The target is an L,D-TPase catalytic domain-containing protein from Vibrio.

Target sequence: MFRICMLFLLISSVSFPAYPHTQTKDKILVIKSERVLLLLKNNKIAKEYKIALGKNPVGDKVKQGDNKTPEGKYQIVSKNSQSKFYLNLAINYPSKLDIKEANRLGVNPGGNIVIHGLPNKAPSFIHDELMSEDWTNGCISLHNSDIKDLFDSVPVGTSIDILP

Starting nanobody, numbered sequentially like the target: EVQLVESGGGLVQPGGSLRLSCAASGGTSSYRYRGWFRQAPGKEREFVAAIRRSDGKTAYADSVKGRFTISADNSKNTAYLQMNSLKPEDTAVYYCAKINLPFVYDWGQGTLVTVSS

Modelled complex:
């Protein structure tokens, strides 16, 4: 009858009203100028991670090959644990707005923008050097311990805002 | 394209020493590090040591720290790997590499080091 109603069973009597059931989604906030990714829970900073950006890090991505990291509102659309960059969380770049802008400019907006770790084939000292610079083709890179923590913390559908 | 040529490999007893050389010739390719990797039979190629061209900063795999020393002679365009206190587990083909981020880009032909009594 109601295993969904049995959900009430788990939350009804413990110290819980602090977390409404489905009301508050976790949100990722990327601040490009600060090279930081924040995980927000109930509009409060729960976690903060250092990030690296695309090789051309200033300004919004408008076309394939510009090596820019997009700016705007996105969502996590898939998670992959079988990545050559350890783990990845894909976002829905290009958005409808990005496609509209690319069409206006007569360019291909590109795709395959992800949040990912570091190259599996690189030795550990390369990992340290990569996190000191913007090295991607437009993706967002975290240290492997950080992407693991983020990967385990957020579901598909999580909102991500990418700011200048 | 820059050519890398390794030399100095050979047979040595446990506890012995060898010095590997890696001469670079040809072009003016941009790269950040000279490095050494090694591959034992049936294993994947693994990092050993690297030296940054700009300031000489070094990095080592944990398995060789304190025993191996990487150096460079920029006037000869040559990198060296001094290997001391050699163990049987150091037996491998040693490869010189030019390293740029995020991936290693150019390899030498390799030189065999065998540590055996």
């Amino acid at each position: 009858m109601f295993r969904i109603c049995m959900l009430f069973l788990l939350i009804s009597s413990v110290s819980f009203p602090a977390y409404p059931h489905t009301q508050t989604k976790d949100k990722i906030l990327v601040i490009k100028s600060e090279r930081v990714l924040l995980l927000l829970k109930n509009n409060k900073i729960a976690k903060e991670y250092k990030i690296a950006l695309g090789k051309n890090p200033v300004g919004d991505k408008v076309k394939q090959g510009d090596n820019k990291t997009p700016e705007g509102k996105y969502q996590i659309v898939s998670k992959n644990s079988q990545s050559k960059f350890y783990l990845n969380l894909a976002i829905n770049y290009p958005s409808k707005l990005d496609i509209k802008e690319a069409n206006r400019l007569g360019v291909n907006p590109g795709g395959n923008i992800v949040i990912h770790g570091l190259p599996n084939k690189a030795p550990s000292f390369i990992h340290d050097e990569l996190m000191s610079e913007d090295w991607t083709n437009g993706c967002i890179s975290l240290h492997n311990s950080d992407i693991k923590d983020l990967f385990d913390s957020v579901p598909v559908g999580t909102s991500i805002d990418i700011l200048p | 394209e820059v050519q890398l040529v390794e030399s100095g490999g050979g047979l040595v007893q446990p506890g012995g020493s060898l010095r590997l050389s890696c001469a670079a010739s040809g072009g003016t390719s941009s790269y950040r590090y000279r490095g050494w990797f090694r591959q034992a039979p049936g294993k994947e190629r693994e990092f050993v040591a690297a030296i940054r061209r700009s300031d000489g900063k070094t990095a080592y795999a944990d398995s060789v720290k304190g025993r191996f020393t990487i150096s460079a002679d920029n006037s000869k365009n040559t990198a060296y790997l001094q290997m001391n206190s050699l163990k049987p587990e150091d037996t491998a083909v040693y490869y010189c590499a030019k390293i740029n981020l995020p991936f290693v880009y150019d390899w030498g032909q390799g030189t065999l080091v065998t540590v055996s009594s």

Every structure and outcome described here comes from computational prediction, and none from a laboratory measurement.

## Mutant 1: L101F

The change L101F, in the binder's CDR3, reduces predicted binding relative to the starting design, which serves as the template. Phenylalanine keeps the position hydrophobic but replaces a flexible branch with a larger, flat ring. Neither template nor mutant is placed on the target with confidence, so no particular contact can be blamed.

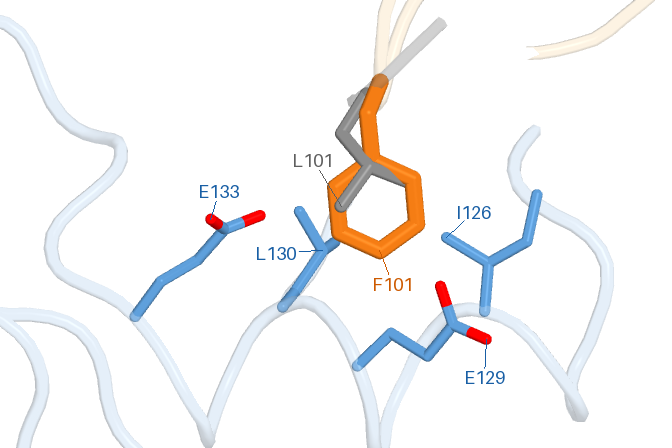
The binder change L101F, with the old side chain in gray, the new one in orange and target residues I126, E129, L130 and E133 in blue. These views use one predicted model apiece and draw its polar contacts as dashes; only those that persist from model to model count as bonds in the text.

## Mutant 2: I99T

With I99T, also in CDR3, predicted binding is reduced. Threonine is branched near the backbone, as isoleucine is, but is smaller and carries a hydroxyl group. The loss of nonpolar surface may matter, although neither design has a dependable pose to show it.

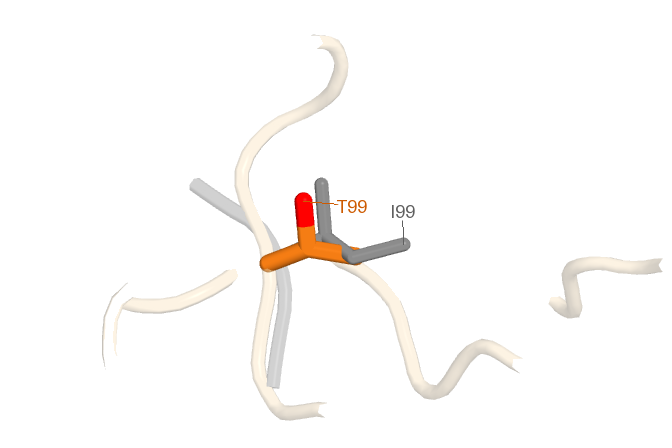
The binder change I99T, with the old binder overlaid on the new pose and no target residue near enough to draw.

## Mutant 3: Y33N/K57R/I99N/L101N

Combining Y33N/K57R/I99N/L101N across the three CDRs reduces predicted binding. Small polar amides replace an aromatic ring and two aliphatic side chains, while the CDR2 change preserves a positive charge. The binding mode remains uncertain, and the effects of the four changes cannot be separated.

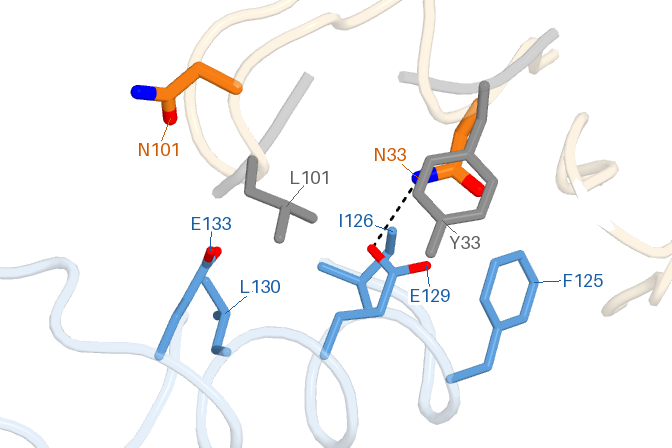
The binder changes Y33N/L101N, shown with target residues F125, I126, E129, L130 and E133.

## Mutant 4: Y33V

Predicted binding is reduced by Y33V in CDR1. Valine is hydrophobic, but it lacks tyrosine's reach, its ring and its ability to donate a hydrogen bond from the side chain. Without a settled pose, it is unclear which of these properties is missed.

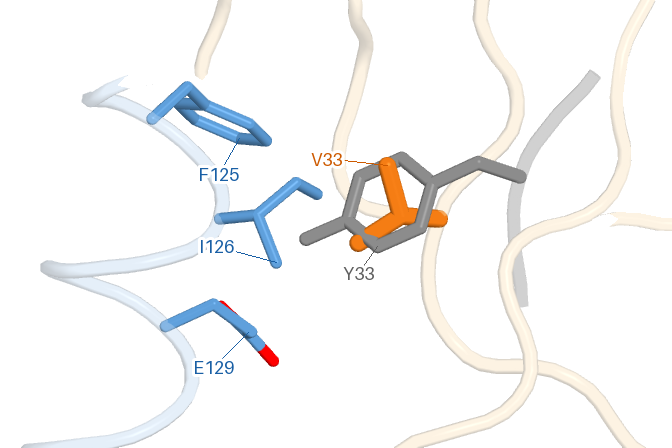
The binder change Y33V, shown with target residues F125, I126 and E129.

## Mutant 5: R52Y

The CDR2 change R52Y leads to reduced predicted binding. A long, flexible, positively charged side chain gives way to a neutral aromatic one. The charge may be useful, but there are no trustworthy contacts against which to check that idea.

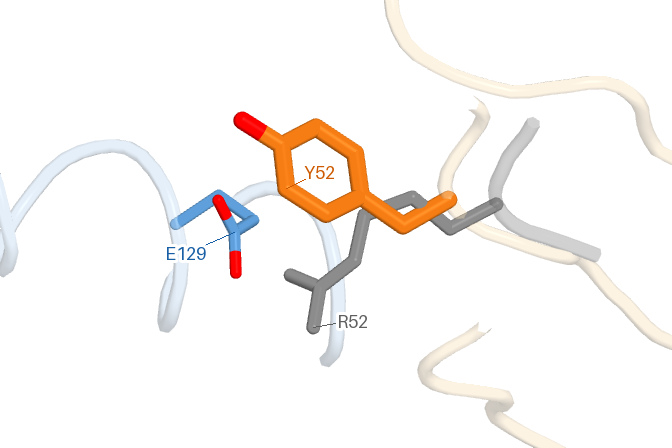
The binder change R52Y, shown with target residue E129.

## Mutant 6: Y105F

Y105F, near the end of CDR3, leaves predicted binding essentially unchanged. The change removes only a hydroxyl group, and the binder's F105 makes no consistent contact with the target, which fits a position outside the interface. The starting design remains the template.

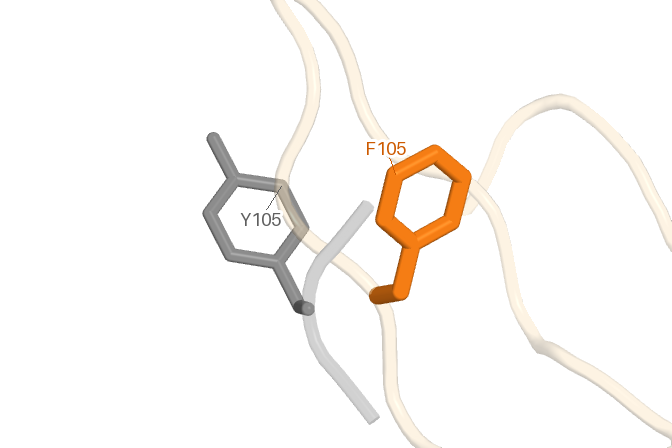
The binder change Y105F, with no target residue within drawing distance.

## Mutant 7: P102F

When P102F is introduced into CDR3, predicted binding is reduced. Proline restricts the backbone, so replacing it with phenylalanine can loosen the loop as well as add bulk. Either effect could be responsible, and the uncertain poses do not distinguish them.

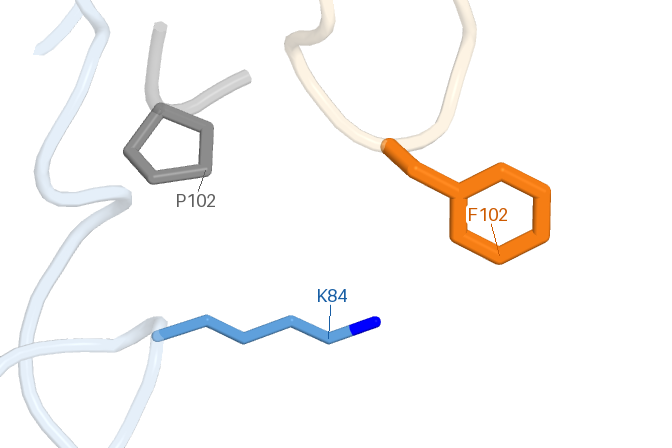
The binder change P102F, shown with target residue K84 and with the old binder overlaid on the new pose.

## Mutant 8: L101R

Placing a positive charge in CDR3 through L101R reduces predicted binding, again without a reliable pose. Since both an aromatic and a charged replacement fare worse than leucine, binder position 101 may prefer a medium-sized aliphatic side chain.

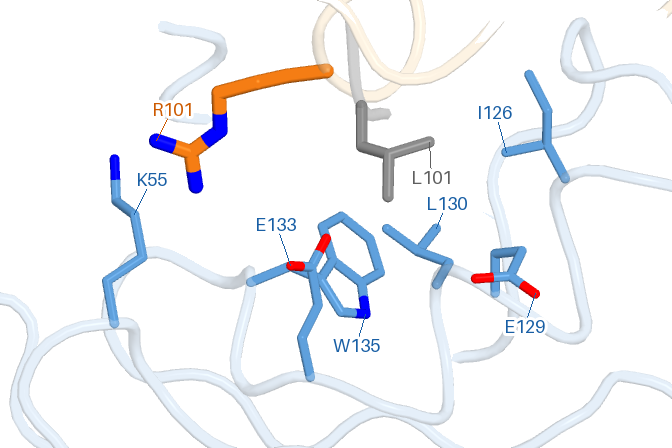
The binder change L101R, shown with target residues K55, I126, E129, L130, E133 and W135.

## Mutant 9: I99F/L101P/P102V/F103I

The CDR3 combination I99F/L101P/P102V/F103I gives reduced predicted binding. The loop stays nonpolar, but its proline and its aromatic ring both move to earlier positions. Hydrophobic composition alone therefore seems insufficient, though the unresolved interface points to no single change as the cause.

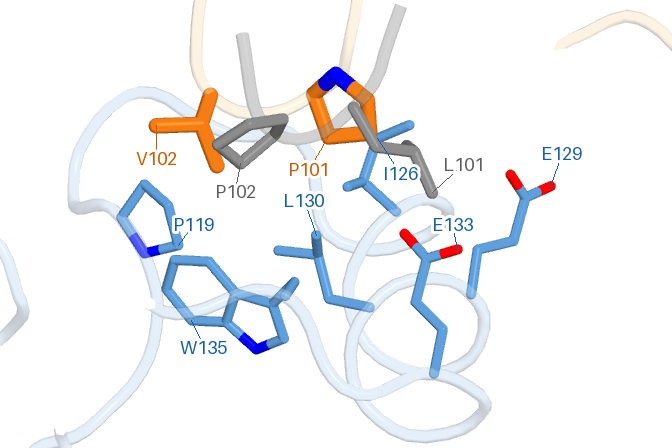
The binder changes L101P/P102V, shown with target residues P119, I126, E129, L130, E133 and W135.

## Mutant 10: A59D

Predicted binding is improved by A59D in CDR2. The design now adopts a credible pose, in which the binder's D59 rests against F125 on a target helix. A carboxylate is an unusual partner for a phenyl ring, so any local benefit may come from reaching farther than alanine does, with the charge playing little part. This mutant becomes the template.

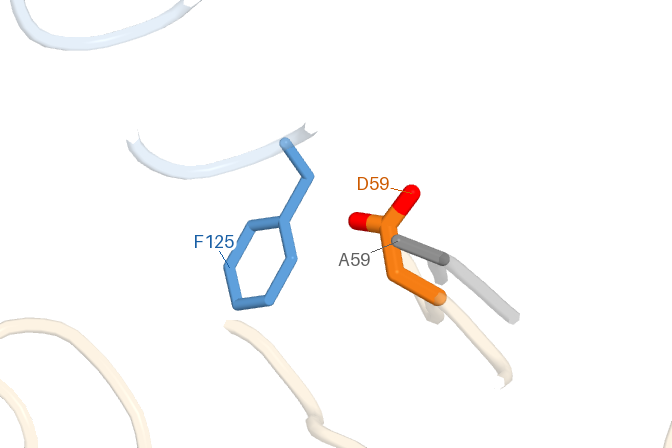
The binder change A59D, shown with target residue F125.

## Mutant 11: R32W

R32W, in CDR1, sharply reduces predicted binding. In the template, the binder's R32 forms salt bridges with target E129 and E133, an acidic pair at the helix and the loop that follows it. Tryptophan cannot balance their charge, and the mutant no longer docks convincingly. These ionic contacts probably help to hold the binder in place.

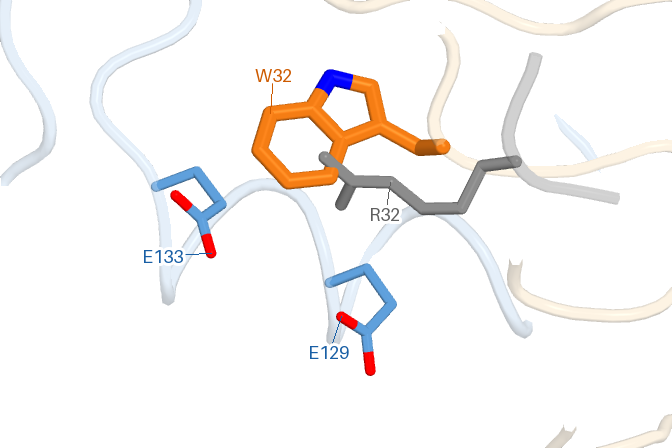
The binder change R32W, shown with target residues E129 and E133.

## Mutant 12: D59V

A further change at binder position 59, D59V, improves predicted binding. Both aspartate and valine lie against target F125, so the partner stays the same while the chemistry differs. Valine extends beyond the original alanine and offers the ring a nonpolar surface, presumably avoiding the cost of partly burying a charge. V59 is carried forward in the new template.

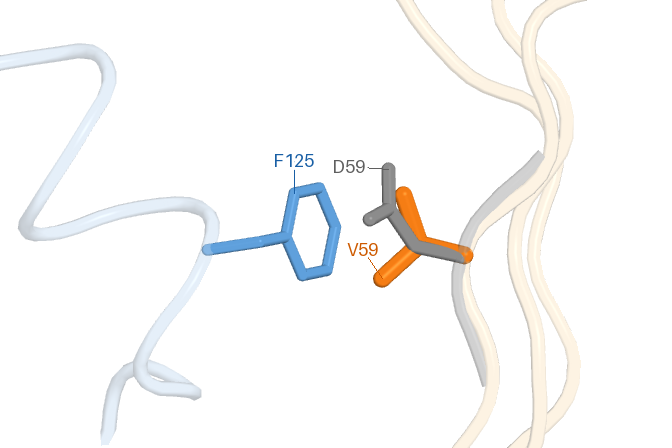
The binder change D59V, shown with target residue F125 and with the old binder overlaid on the new pose.

## Mutant 13: I99V

Shortening a CDR3 side chain with I99V reduces predicted binding. The binder's I99 packs against I126 of the target helix, and V99 keeps that contact. With one carbon fewer, valine may fill the available space less well in this template, although the contacts themselves do not explain the difference.

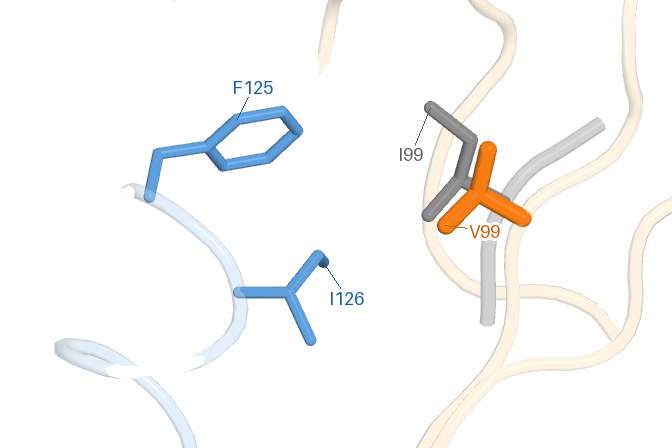
The binder change I99V, shown with target residues F125 and I126.

## Mutant 14: Y33W

With Y33W in CDR1, predicted binding is greatly reduced. The template's Y33 packs against target F125 and E129 and also hydrogen-bonds to E129, so it serves both the nonpolar and the acidic parts of the helix. The mutant loses its well-defined pose. Tryptophan is also an aromatic donor, but its wider ring may not fit among the neighboring side chains of this template.

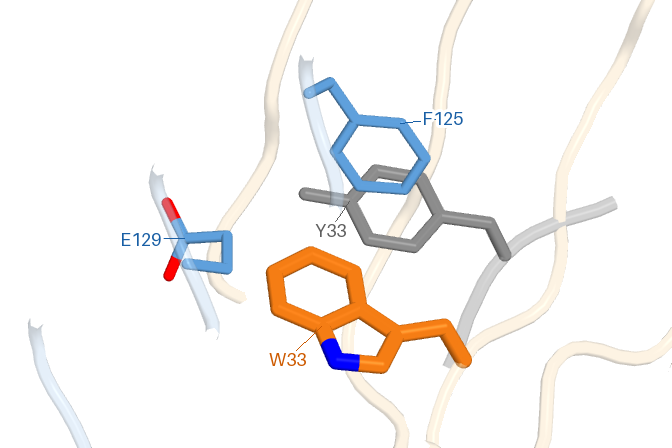
The binder change Y33W, shown with target residues F125 and E129.

## Mutant 15: Y33W/I99V/F103G/Y105T

The combination Y33W/I99V/F103G/Y105T, spanning CDR1 and CDR3, greatly improves predicted binding. The binder's W33 takes over the tyrosine's contact with target F125 and its hydrogen bond to E129. V99 meets target F125 as well as I126, the partner of I99. The binder's F103 had leaned on target F85 and P119, whereas G103 only grazes P123 and I126. Position 105 of the binder has no lasting target contact as either tyrosine or threonine.

Unchanged binder residues also adjust. L101 gains a contact with target E133, while F47 leaves target P123 and P102 leaves target L130.

Y33W and I99V each reduce predicted binding when made alone in the same template, so their effects depend on context. One possibility is that smaller side chains and a flexible glycine let CDR3 settle differently and make room for the tryptophan. No single change can be given the credit, and all four pass into the new template.

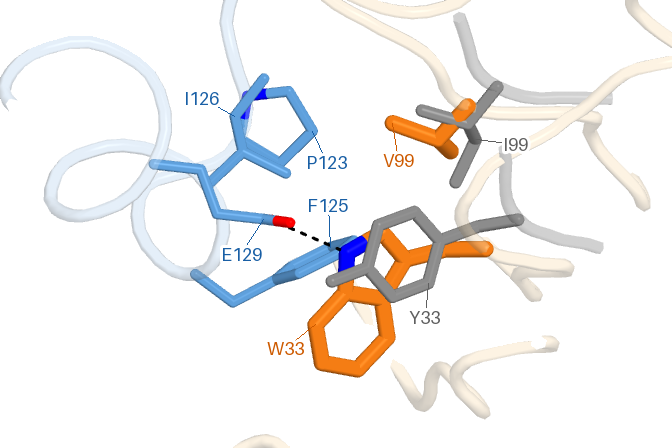
The binder changes Y33W/I99V, shown with target residues P123, F125, I126 and E129.

## Mutant 16: R52S/V99F/P102D/G103R

Together, the CDR2 and CDR3 changes R52S/V99F/P102D/G103R cause a large reduction in predicted binding. In the template, the binder's R52 only brushes target E129, V99 sits against target F125 and I126, and P102 rests on target P119 and W135. The binder's G103 lightly touches target P123 and I126.

The mutant has no reliable pose. Phenylalanine may crowd the helix, while aspartate and arginine bring charges to positions that face nonpolar residues. These explanations are plausible, but none is tested separately.

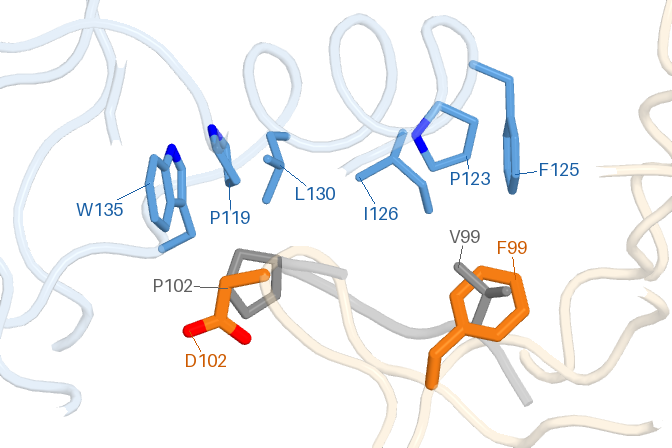
The binder changes V99F/P102D, shown with target residues P119, P123, F125, I126, L130 and W135.

## The resulting design and the target's preferences

The best design overall is mutant 15, which differs from the start by Y33W/A59V/I99V/F103G/Y105T. Its predicted binding is greatly improved over the starting design, and its interface is modelled with moderate confidence.

Its sequence is: EVQLVESGGGLVQPGGSLRLSCAASGGTSSYRWRGWFRQAPGKEREFVAAIRRSDGKTVYADSVKGRFTISADNSKNTAYLQMNSLKPEDTAVYYCAKVNLPGVTDWGQGTLVTVSS

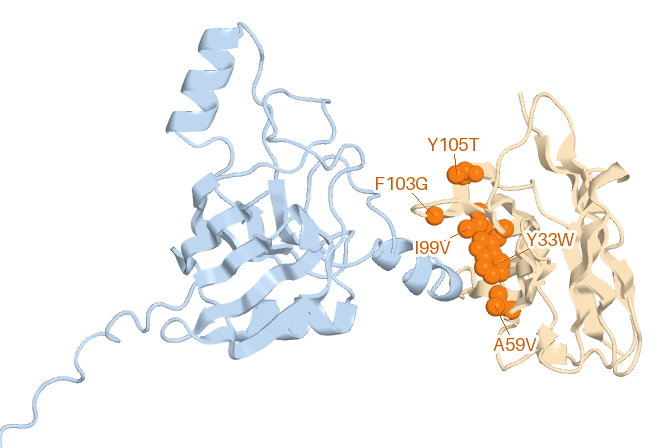
The whole final complex, with the target in pale blue, the binder in pale orange and the side chains that differ from the start as orange spheres.

The predictions favor a binder that covers the nonpolar face of the target helix bearing F125, I126 and L130 and pairs with the acidic residues beside it. Target F125 is central, surrounded by the binder's W33, F47, A50, V59 and V99, while framework residue F37 of the binder covers nearby target P123. At binder position 59, the compact, nonpolar valine is preferred to aspartate, and aspartate to alanine.

In CDR1, the predictions favor arginine at position 32 to pair with target E129 and E133. Position 33 does best with an aromatic side chain that can donate a hydrogen bond to target E129. In CDR3, position 99 suits a branched aliphatic residue against target I126. The binder's L101 spans target I126, E129, L130 and E133, and its P102 meets the target loop residues P119 and W135. No replacement tried at either position, alone or in combination, improves predicted binding.

The predictions weigh against removing the charge at binder position 32, putting large or charged side chains at 101 and 102, and making 99 polar. They also caution against choosing positions 33 and 99 in isolation: tyrosine and isoleucine are favored in the template that retains F103 and Y105, while tryptophan and valine are favored only as part of the combination with G103 and T105.